# Reshaping a minibinder against streptothricin hydrolase

The target is a bacterial streptothricin hydrolase: MKNAAVLIVDMQSALVKEHPNREGELIETIRSVAAAARGNGVELIYVRHCGRSGGMLERGAQGWEIHEAVAPQPGEKIFDKRFNSAFRETGLREYLEGKGIKTIVLMGMQTEYCIDATCKVAFEYGYGVVIPAGGSSTYDNALFAADKLQLFYESFIWGSRFAKVIPADEVAWMLSE

The starting binder is a helical miniprotein of 63 residues: MSELDRLLRRLSKQLRRAAEGDDDAAEYGLGPGTPEALAILVEETRAEARREGREDDFEAARQ

Predicted complex (target, then binder):
Amino acid sequence: MKNAAVLIVDMQSALVKEHPNREGELIETIRSVAAAARGNGVELIYVRHCGRSGGMLERGAQGWEIHEAVAPQPGEKIFDKRFNSAFRETGLREYLEGKGIKTIVLMGMQTEYCIDATCKVAFEYGYGVVIPAGGSSTYDNALFAADKLQLFYESFIWGSRFAKVIPADEVAWMLSE
Amino acid sequence: MSELDRLLRRLSKQLRRAAEGDDDAAEYGLGPGTPEALAILVEETRAEARREGREDDFEAARQ
């Protein structure tokens, strides 16, 4: 699928070390879709959040770096962001338009924050959005368990409204066409 | 793992984060949120512990 790109958001060491829900499944889903994208000439793009000075995602800190389990290969594009949406003040939209991209496969963290914001902004800009089931994750908060948040966003917020939410192996098949 | 076991784990973690005042936890959605959100978790956990006769486990998680 030549007019698609895979976007991997905020898979940074400090966030992975906090053990998002089903961390192993998240990593395996990202690695599987990334392998399919690379094998079929679909571009893989990383987005990295730059947090407050002195915090765990401070630009240049070890925790800010992309986690080695899903690290970019040489030459793969990385955008740094300061807001929840991967589009805000990053140049991502201009990059995608210059490459004729129409569809974004979206994965990473956190389900209810940067992934949701990026999904909705991409939708409003007219991109097709595909989110592999289990391709995002988050943490428990005081009100909700993380697995409930993931299911709520996949089933009630994104699917059929903002994105296609489909199994990772179906996404891999889509990328091979 | 039972519903109460999940609640106890979540309560213990969120109370620790509240006590530590972790700015990163607050910024990245790892913390308890508002005092009202934490209070709901406390009361939900207390109620479930009472239903199962496990109030000692609830008090232990509150340490």
């Amino acid at each position: 699928m030549k007019n698609a790109a895979v976007l991997i958001v905020d898979m940074q060491s400090a966030l992975v070390k906090e053990h998002p829900n089903r961390e192993g499944e998240l990593i395996e889903t990202i690695r599987s879709v990334a392998a399919a994208a690379r094998g079929n000439g679909v571009e893989l793009i990383y987005v990295r959040h730059c947090g407050r000075s002195g915090g765990m995602l401070e630009r240049g800190a070890q925790g800010w770096e992309i986690h080695e389990a899903v690290a970019p290969q040489p030459g793969e594009k990385i955008f740094d962001k300061r807001f929840n949406s991967a589009f805000r003040e990053t140049g991502l939209r201009e990059y995608l338009e210059g490459k004729g991209i129409k569809t974004i496969v979206l994965m990473g963290m956190q389900t209810e924050y940067c992934i949701d914001a990026t999904c909705k902004v991409a939708f409003e800009y007219g991109y097709g959005v595909v989110i592999p089931a289990g391709g995002s994750s988050t943490y428990d908060n005081a009100l909700f368990a993380a697995d409930k948040l993931q299911l709520f966003y996949e089933s009630f917020i994104w699917g059929s409204r903002f994105a296609k939410v489909i199994p990772a192996d179906e996404v891999a098949w889509m990328l091979s066409e | 793992m039972s519903e109460l076991d999940r609640l106890l784990r979540r309560l213990s973690k969120q109370l620790r984060r509240a006590a530590e005042g972790d700015d990163d936890a607050a910024e990245y959605g790892l913390g308890p949120g508002t005092p009202e959100a934490l209070a709901i978790l406390v009361e939900e956990t207390r109620a479930e512990a009472r239903r199962e006769g496990r109030e000692d486990d609830f008090e232990a998680a509150r340490q």

On one side of the site, the binder's helix 2 meets a target loop carrying Arg52, Gly55, Met56 and Leu57. On the other, helices 1 and 3 lie against the target loop running from Tyr139 through Leu143, which offers both the charge of Asp140 and the nonpolar surface of Ala142 and Leu143. A target helix adds Glu18.

Each candidate is made from the working design, the best binder so far, and compared with it. All structures and effects described here are computed predictions, untested by experiment.

## Arg17Lys/Leu30Phe

Arg17, on binder helix 1, forms a salt bridge with target Glu18, while the binder's loop residue Leu30 rests against target Glu18 and Tyr139. With both mutated, predicted affinity is about the same, and the starting design stays. Lys17 loses the bridge and Phe30 additionally reaches target Met56. These changes may offset each other, though contacts also shift elsewhere.

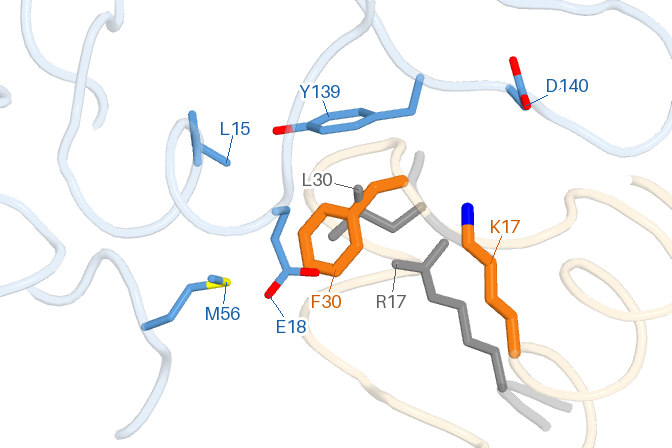
Arg17Lys/Leu30Phe, with old side chains in gray, new ones in orange, and target residues including Glu18, Met56 and Tyr139 in blue. Here and below, any dashes link polar atoms that lie close in one sampled model; the text follows the consensus of the predictions, so the two can differ.

## Gln14Leu

Gln14, on helix 1, only grazes target Asp140 and Asn141. The leucine candidate is predicted to bind more tightly and becomes the working design. Leu14 settles against target Asn141 and Ala142, probably because a nonpolar side chain covers the alanine methyl without the cost of stripping water from an amide.

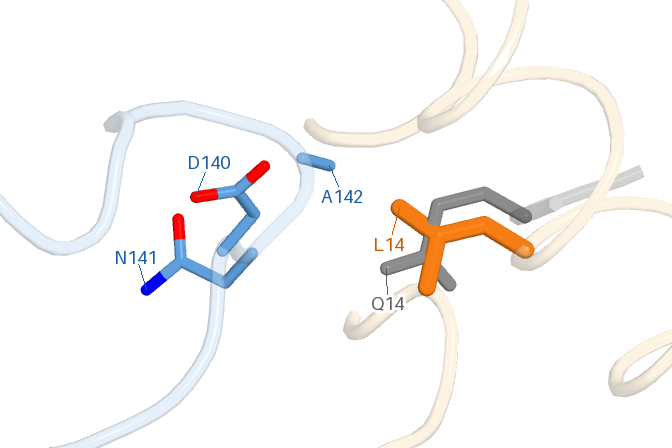
Gln14Leu beside target Asp140, Asn141 and Ala142.

## Arg6Phe

Arg6, early in helix 1, pairs with target Asp140 and Asp147. Phenylalanine leaves the modelled interaction essentially unchanged and is not kept. The ring finds no lasting contact, so these salt bridges seem to contribute little here, as is common for charge pairs exposed to water.

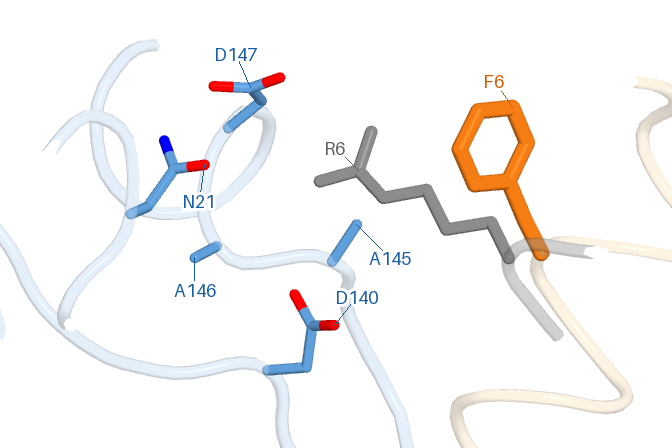
Arg6Phe near target Asp140, Ala145 and Asp147.

## Ile40Tyr

On helix 3, Ile40 leans on target Leu143. This candidate is predicted to bind about as well, and isoleucine stays. Tyrosine meets the same leucine, and its ring and hydroxyl find no further partner.

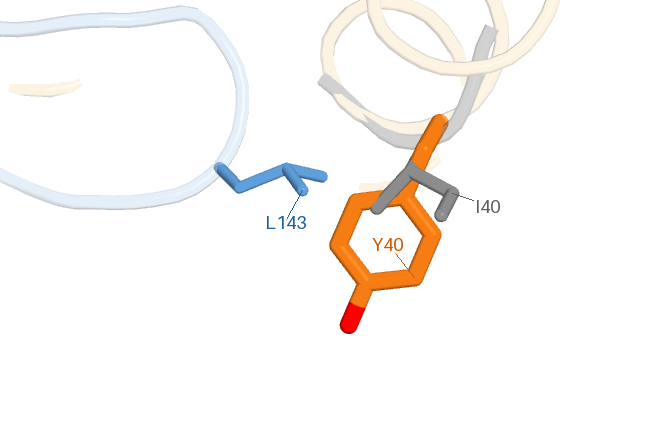
Ile40Tyr beside target Leu143.

## Asp24Leu

Asp24, on helix 2, forms a salt bridge with target Arg52, lies against Gly55 and Met56, and hydrogen-bonds to the Met56 backbone. Predicted affinity holds steady with leucine, which is not adopted.

Leu24 instead contacts target Leu15, Met56 and Leu57, while binder Asp23 takes over the backbone hydrogen bond. Binder Tyr28 loses its contacts with target Met56 and Gln110. New hydrophobic packing and a neighbour stepping in plausibly balance the losses.

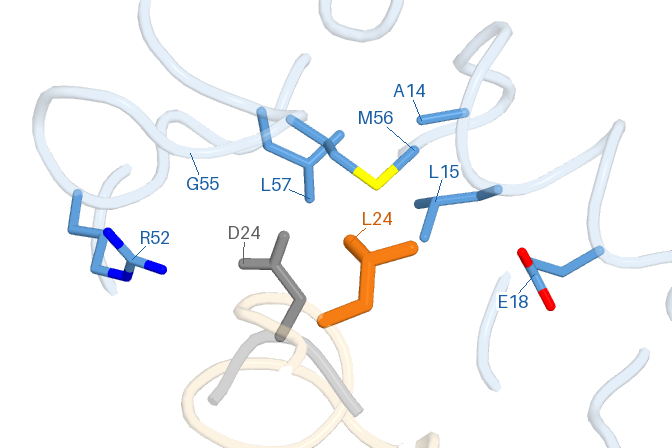
Asp24Leu among target Leu15, Arg52, Met56 and Leu57.

## Gly29Gln

Gly29 sits in the loop after helix 2, just brushing target Tyr113, Tyr139 and Asp140. The candidate is predicted to bind more weakly and is dropped. It has no reliable placement on the target, so contacts cannot explain the result. The loop may need glycine's small size or its unusual backbone angles.

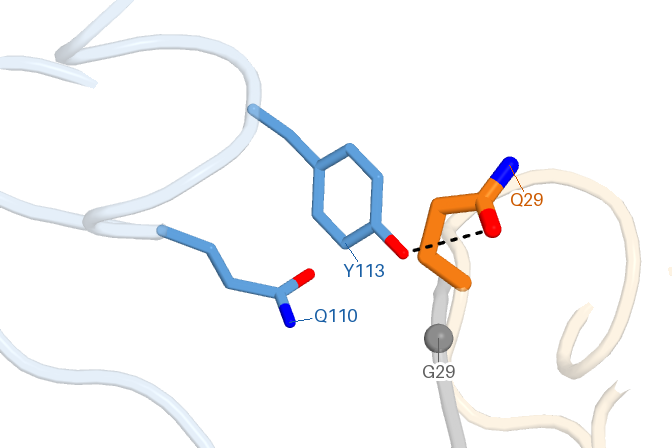
Gly29Gln near target Gln110 and Tyr113.

## Ala37Phe

Ala37, on helix 3, touches target Leu143. Predicted affinity falls sharply with phenylalanine, so alanine is retained. The binding arrangement becomes uncertain, and my reading is that a ring cannot fit where a methyl group sits against the target.

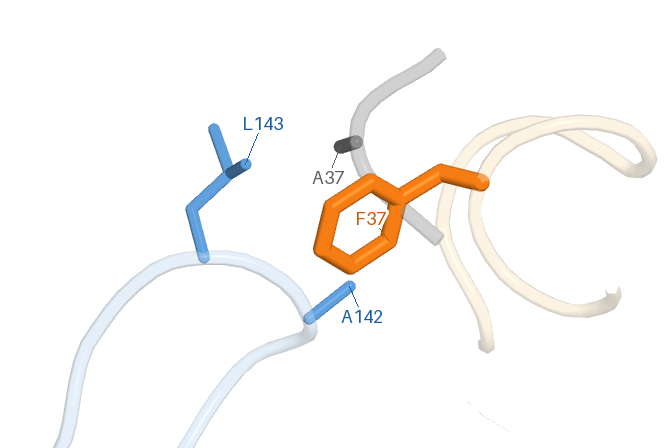
Ala37Phe beside target Ala142 and Leu143.

## Glu27Gln/Tyr28Arg

On helix 2, Glu27 skims target His49, Gly51 and Arg52. Its neighbour Tyr28 nestles among target Leu15, His49, Met56 and Leu57, with a backbone hydrogen bond to Gln110. The modelled interaction gets weaker, and the pair is discarded.

The binder shifts: Gln27 holds no contact, Arg28 only brushes target Tyr113, and Asp24 loses its bridge to target Arg52. Putting a charge in place of a ring on a largely hydrophobic patch is the likely cause, though neither mutation is tested alone.

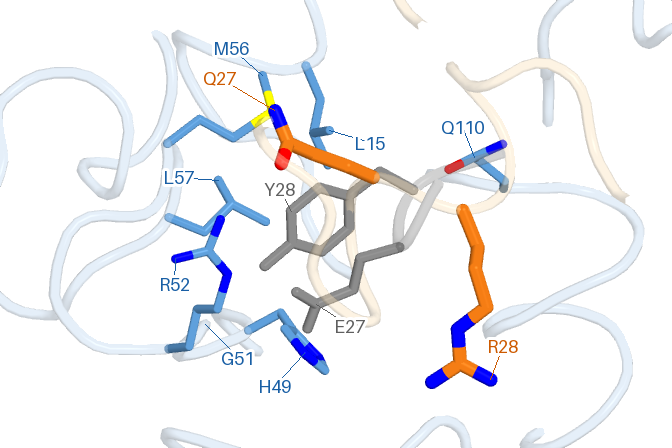
Glu27Gln/Tyr28Arg with target Leu15, His49, Arg52, Met56 and Leu57.

## Arg6Met/Arg17Met

These helix 1 arginines both pair with target acids, Arg6 with Asp140 and Asp147, and Arg17 with Glu18. The double mutant is predicted to bind worse and is set aside. Neither methionine keeps a steady contact. Since Arg6Phe and the candidate containing Lys17 are tolerated, the cost may come from losing the charge at position 17, or both charges together.

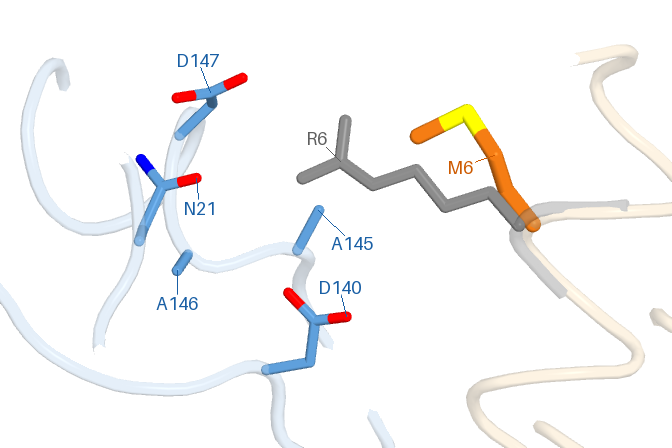
Arg6Met near target Asp140, Ala145 and Asp147.

## Leu30Phe

Leu30, against target Glu18 and Tyr139, now changes alone. There is no appreciable change in predicted affinity, and leucine remains. Phe30 again adds target Met56, and binder Glu27 gains a salt bridge with target Arg52, a reminder that extra contacts need not bring a net benefit.

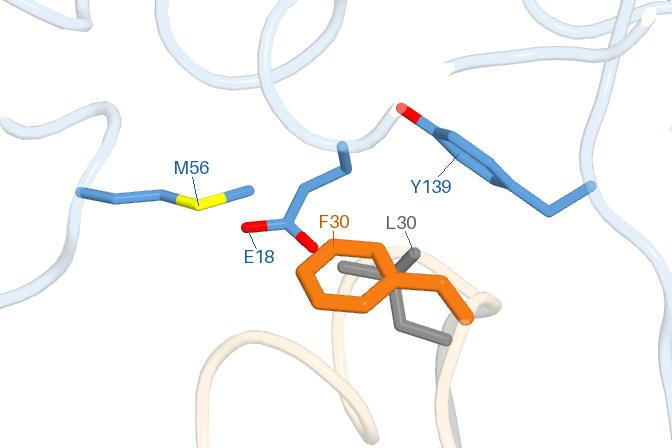
Leu30Phe beside target Glu18, Met56 and Tyr139.

## Asp23Glu/Glu48Leu

Asp23, on helix 2, rests against target Arg52, whereas Glu48, on helix 3, has no stable target contact. Predicted affinity rises, and both mutations enter the working design. Glu23 keeps the packing and adds a salt bridge to Arg52, presumably thanks to its extra methylene. Leu48 stays off the interface but could affect the fold, so the credit cannot be divided.

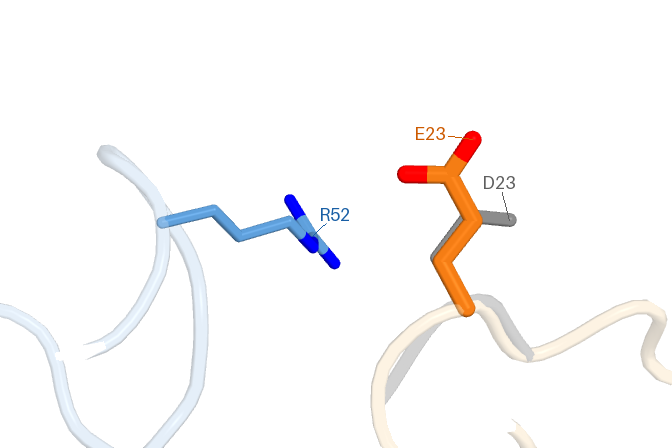
Asp23Glu beside target Arg52.

## Leu14Arg

Leu14 covers target Ala142 in the working design. With arginine, the modelled interaction gets much weaker, and the mutation is rejected. No dependable bound structure emerges, but a long, charged side chain probably suits this small nonpolar spot poorly.

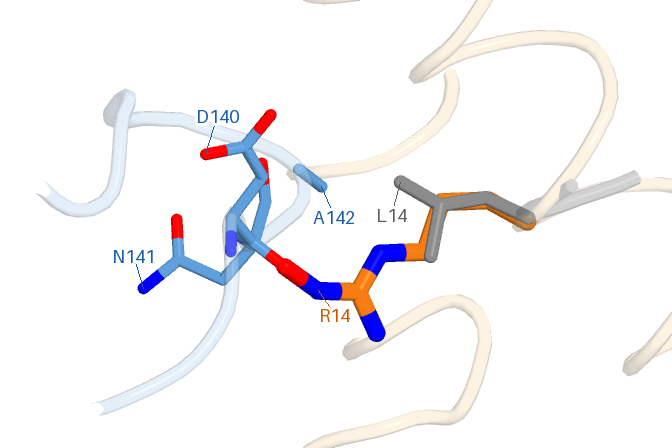
Leu14Arg near target Asp140, Asn141 and Ala142.

## Glu55Asp

Glu55 lies on helix 4 and does not engage the target. Shortening it to aspartate makes little difference to predicted binding, so glutamate stays. Asp55 preserves the charge and likewise has no target partner.

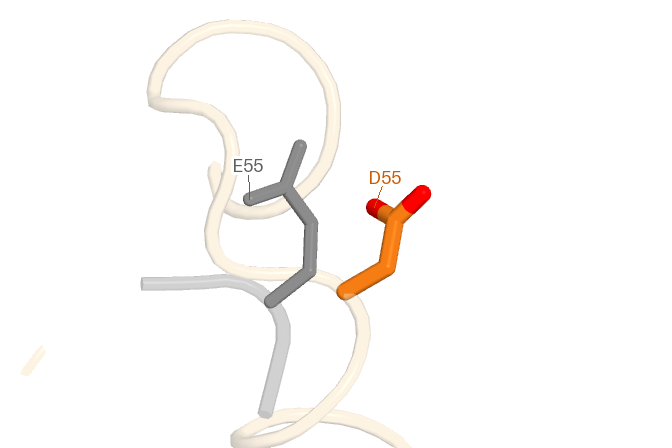
Glu55Asp, with no target residue close enough to draw.

## Glu52Asn

Glu52, on helix 3, also sits away from the interface. The candidate is predicted to bind much as before and is not carried forward. Asn52 makes no target contact either, suggesting that this charge is dispensable.

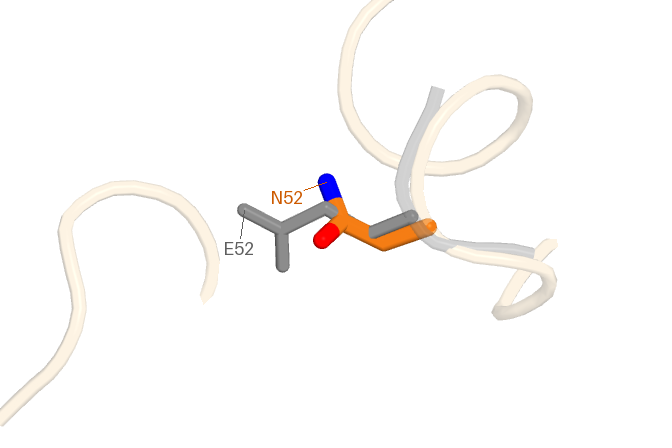
Glu52Asn, with no target residue nearby.

## Leu14Asn/Glu23Asp

Binder Leu14 contacts target Ala142, and binder Glu23 bridges to target Arg52. This candidate is predicted to bind far more weakly, leaving the working design as it is. Its position on the target is uncertain. Losing a hydrophobic contact while shortening the acid could undo both interactions, but their shares are unresolved.

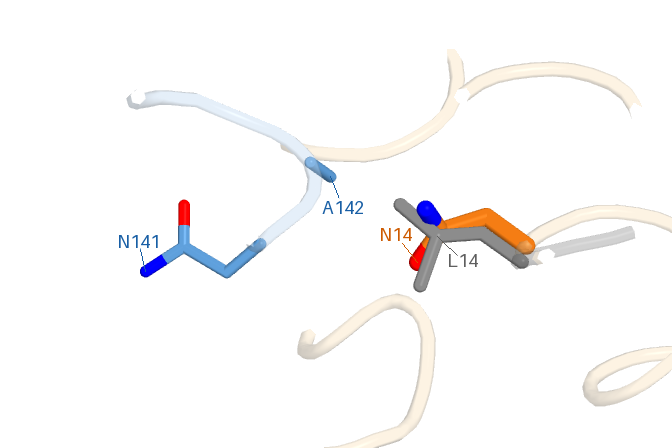
Leu14Asn beside target Asn141 and Ala142.

## Ala25Asp

Ala25, on helix 2, has no persistent contact with the target. The modelled interaction gets stronger, and Asp25 joins the working design. The aspartate has no target partner either, although binder Arg10 now hydrogen-bonds to the backbone of target Asn141 and Ala142. The effect may be indirect, through how the helices sit; local contacts do not explain it.

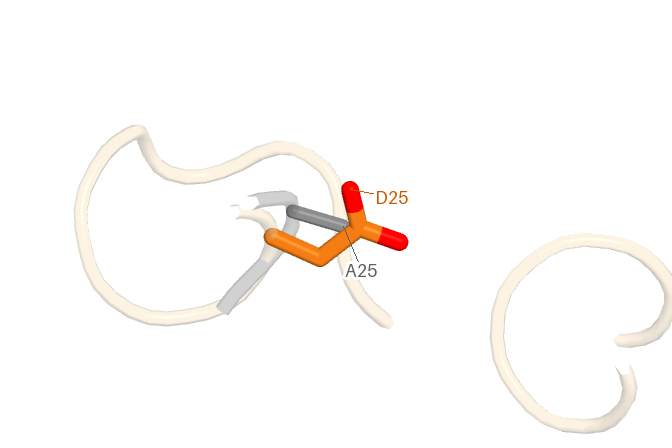
Ala25Asp, with no target residue within drawing range.

## Arg10Val/Arg50Glu

Arg10, on helix 1, lies against target Asp140 and makes those backbone hydrogen bonds, while Arg50, on helix 3, is off the interface. The candidate is predicted to bind better, and both mutations are kept.

Val10 retains the packing on Asp140 without the hydrogen bonds, Glu50 makes no contact, and binder Arg6 now reaches target Ala145. A compact side chain at position 10 may let helix 1 sit more comfortably, though this pair alone cannot establish that.

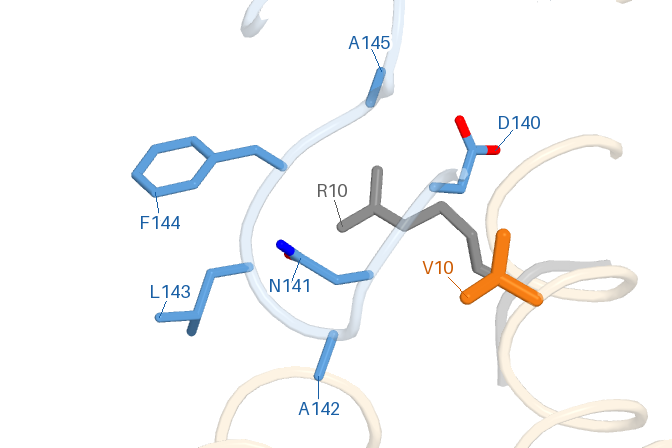
Arg10Val along the target loop from Asp140 to Ala145.

## Val10Arg

Val10, resting on target Asp140, reverts to arginine while binder Glu50 stays. Predicted affinity falls, so valine is retained. Arg10 touches Asp140 without recovering its hydrogen bonds, and binder Arg6 loses target Ala145. This isolates a benefit from valine in this background and supports the idea that less bulk helps here.

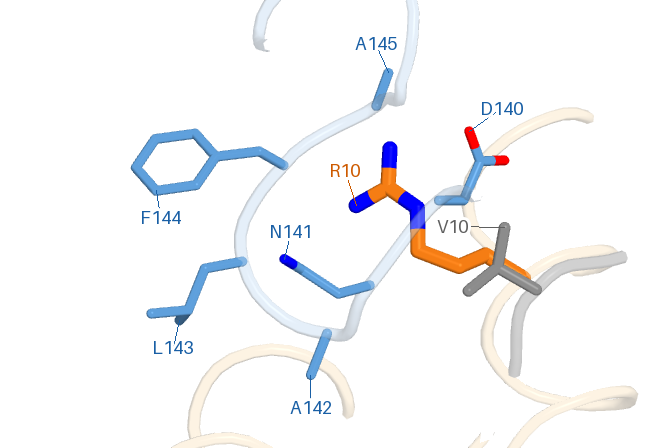
Val10Arg along the target loop from Asp140 to Ala145.

## Leu14Phe

Leu14 still sits on target Ala142. The phenylalanine candidate is predicted to bind worse, and leucine stays. Phe14 contacts both Asn141 and Ala142 of the target, so lost contact is not the explanation. Given the glutamine, arginine and asparagine variants, the position seems to call for leucine's size and shape as well as its hydrophobicity.

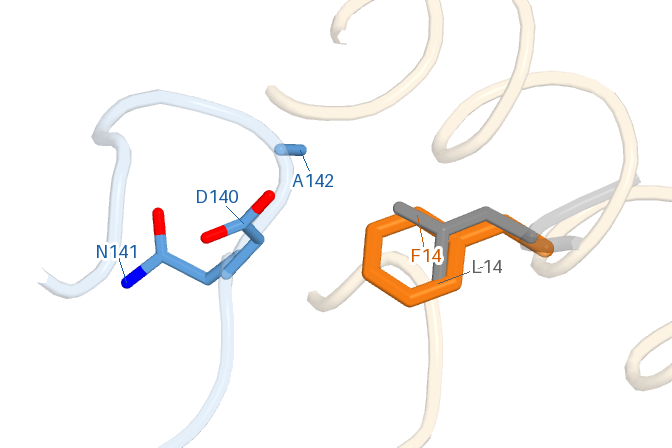
Leu14Phe beside target Asp140, Asn141 and Ala142.

## The resulting design and what the target wants

The best design carries Arg10Val/Gln14Leu/Asp23Glu/Ala25Asp/Glu48Leu/Arg50Glu. It is predicted to bind far more tightly than the starting binder, with a confidently modelled interface.

Its sequence is: MSELDRLLRVLSKLLRRAAEGDEDDAEYGLGPGTPEALAILVEETRALAEREGREDDFEAARQ

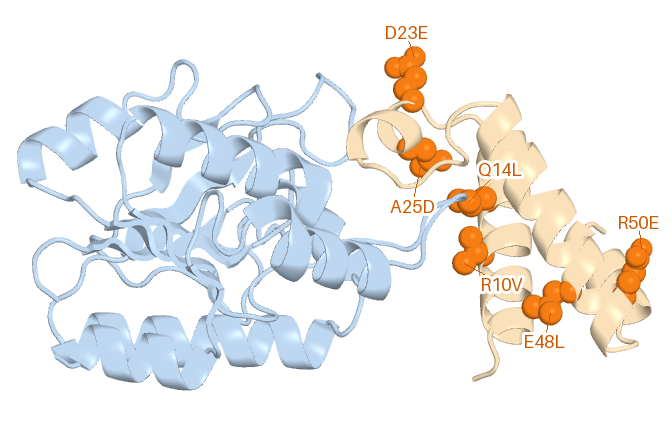
The final complex, with the target in pale blue, the binder in pale orange, and side chains that differ from the start as orange spheres.

Along the target loop from Asp140 to Leu143, the predictions favor modestly sized nonpolar binder residues: Val10 on Asp140, Leu14 and Leu41 on Ala142, and Ala37 and Ile40 on Leu143. Around target Arg52 they favor acids, with binder Glu23 and Asp24 both forming salt bridges, although leucine is tolerated at 24. Binder Tyr28 supplies an aromatic ring for target Leu15, Met56 and Leu57, and binder Leu30 covers target Glu18, Met56 and Tyr139. Helix 1 appears to benefit from some positive charge, with Arg6 facing target Asp140 and Arg17 facing target Glu18. Binder Asp25 is favored despite making no direct contact.

The predictions argue against bulk at binder positions 29 and 37, arginine at 10, and polar, charged or aromatic residues at 14. From paired mutations, they also caution against a charge at 28 and against removing Arg6 and Arg17 together. Aromatic rings at 30 and 40 are accommodated but bring no predicted gain.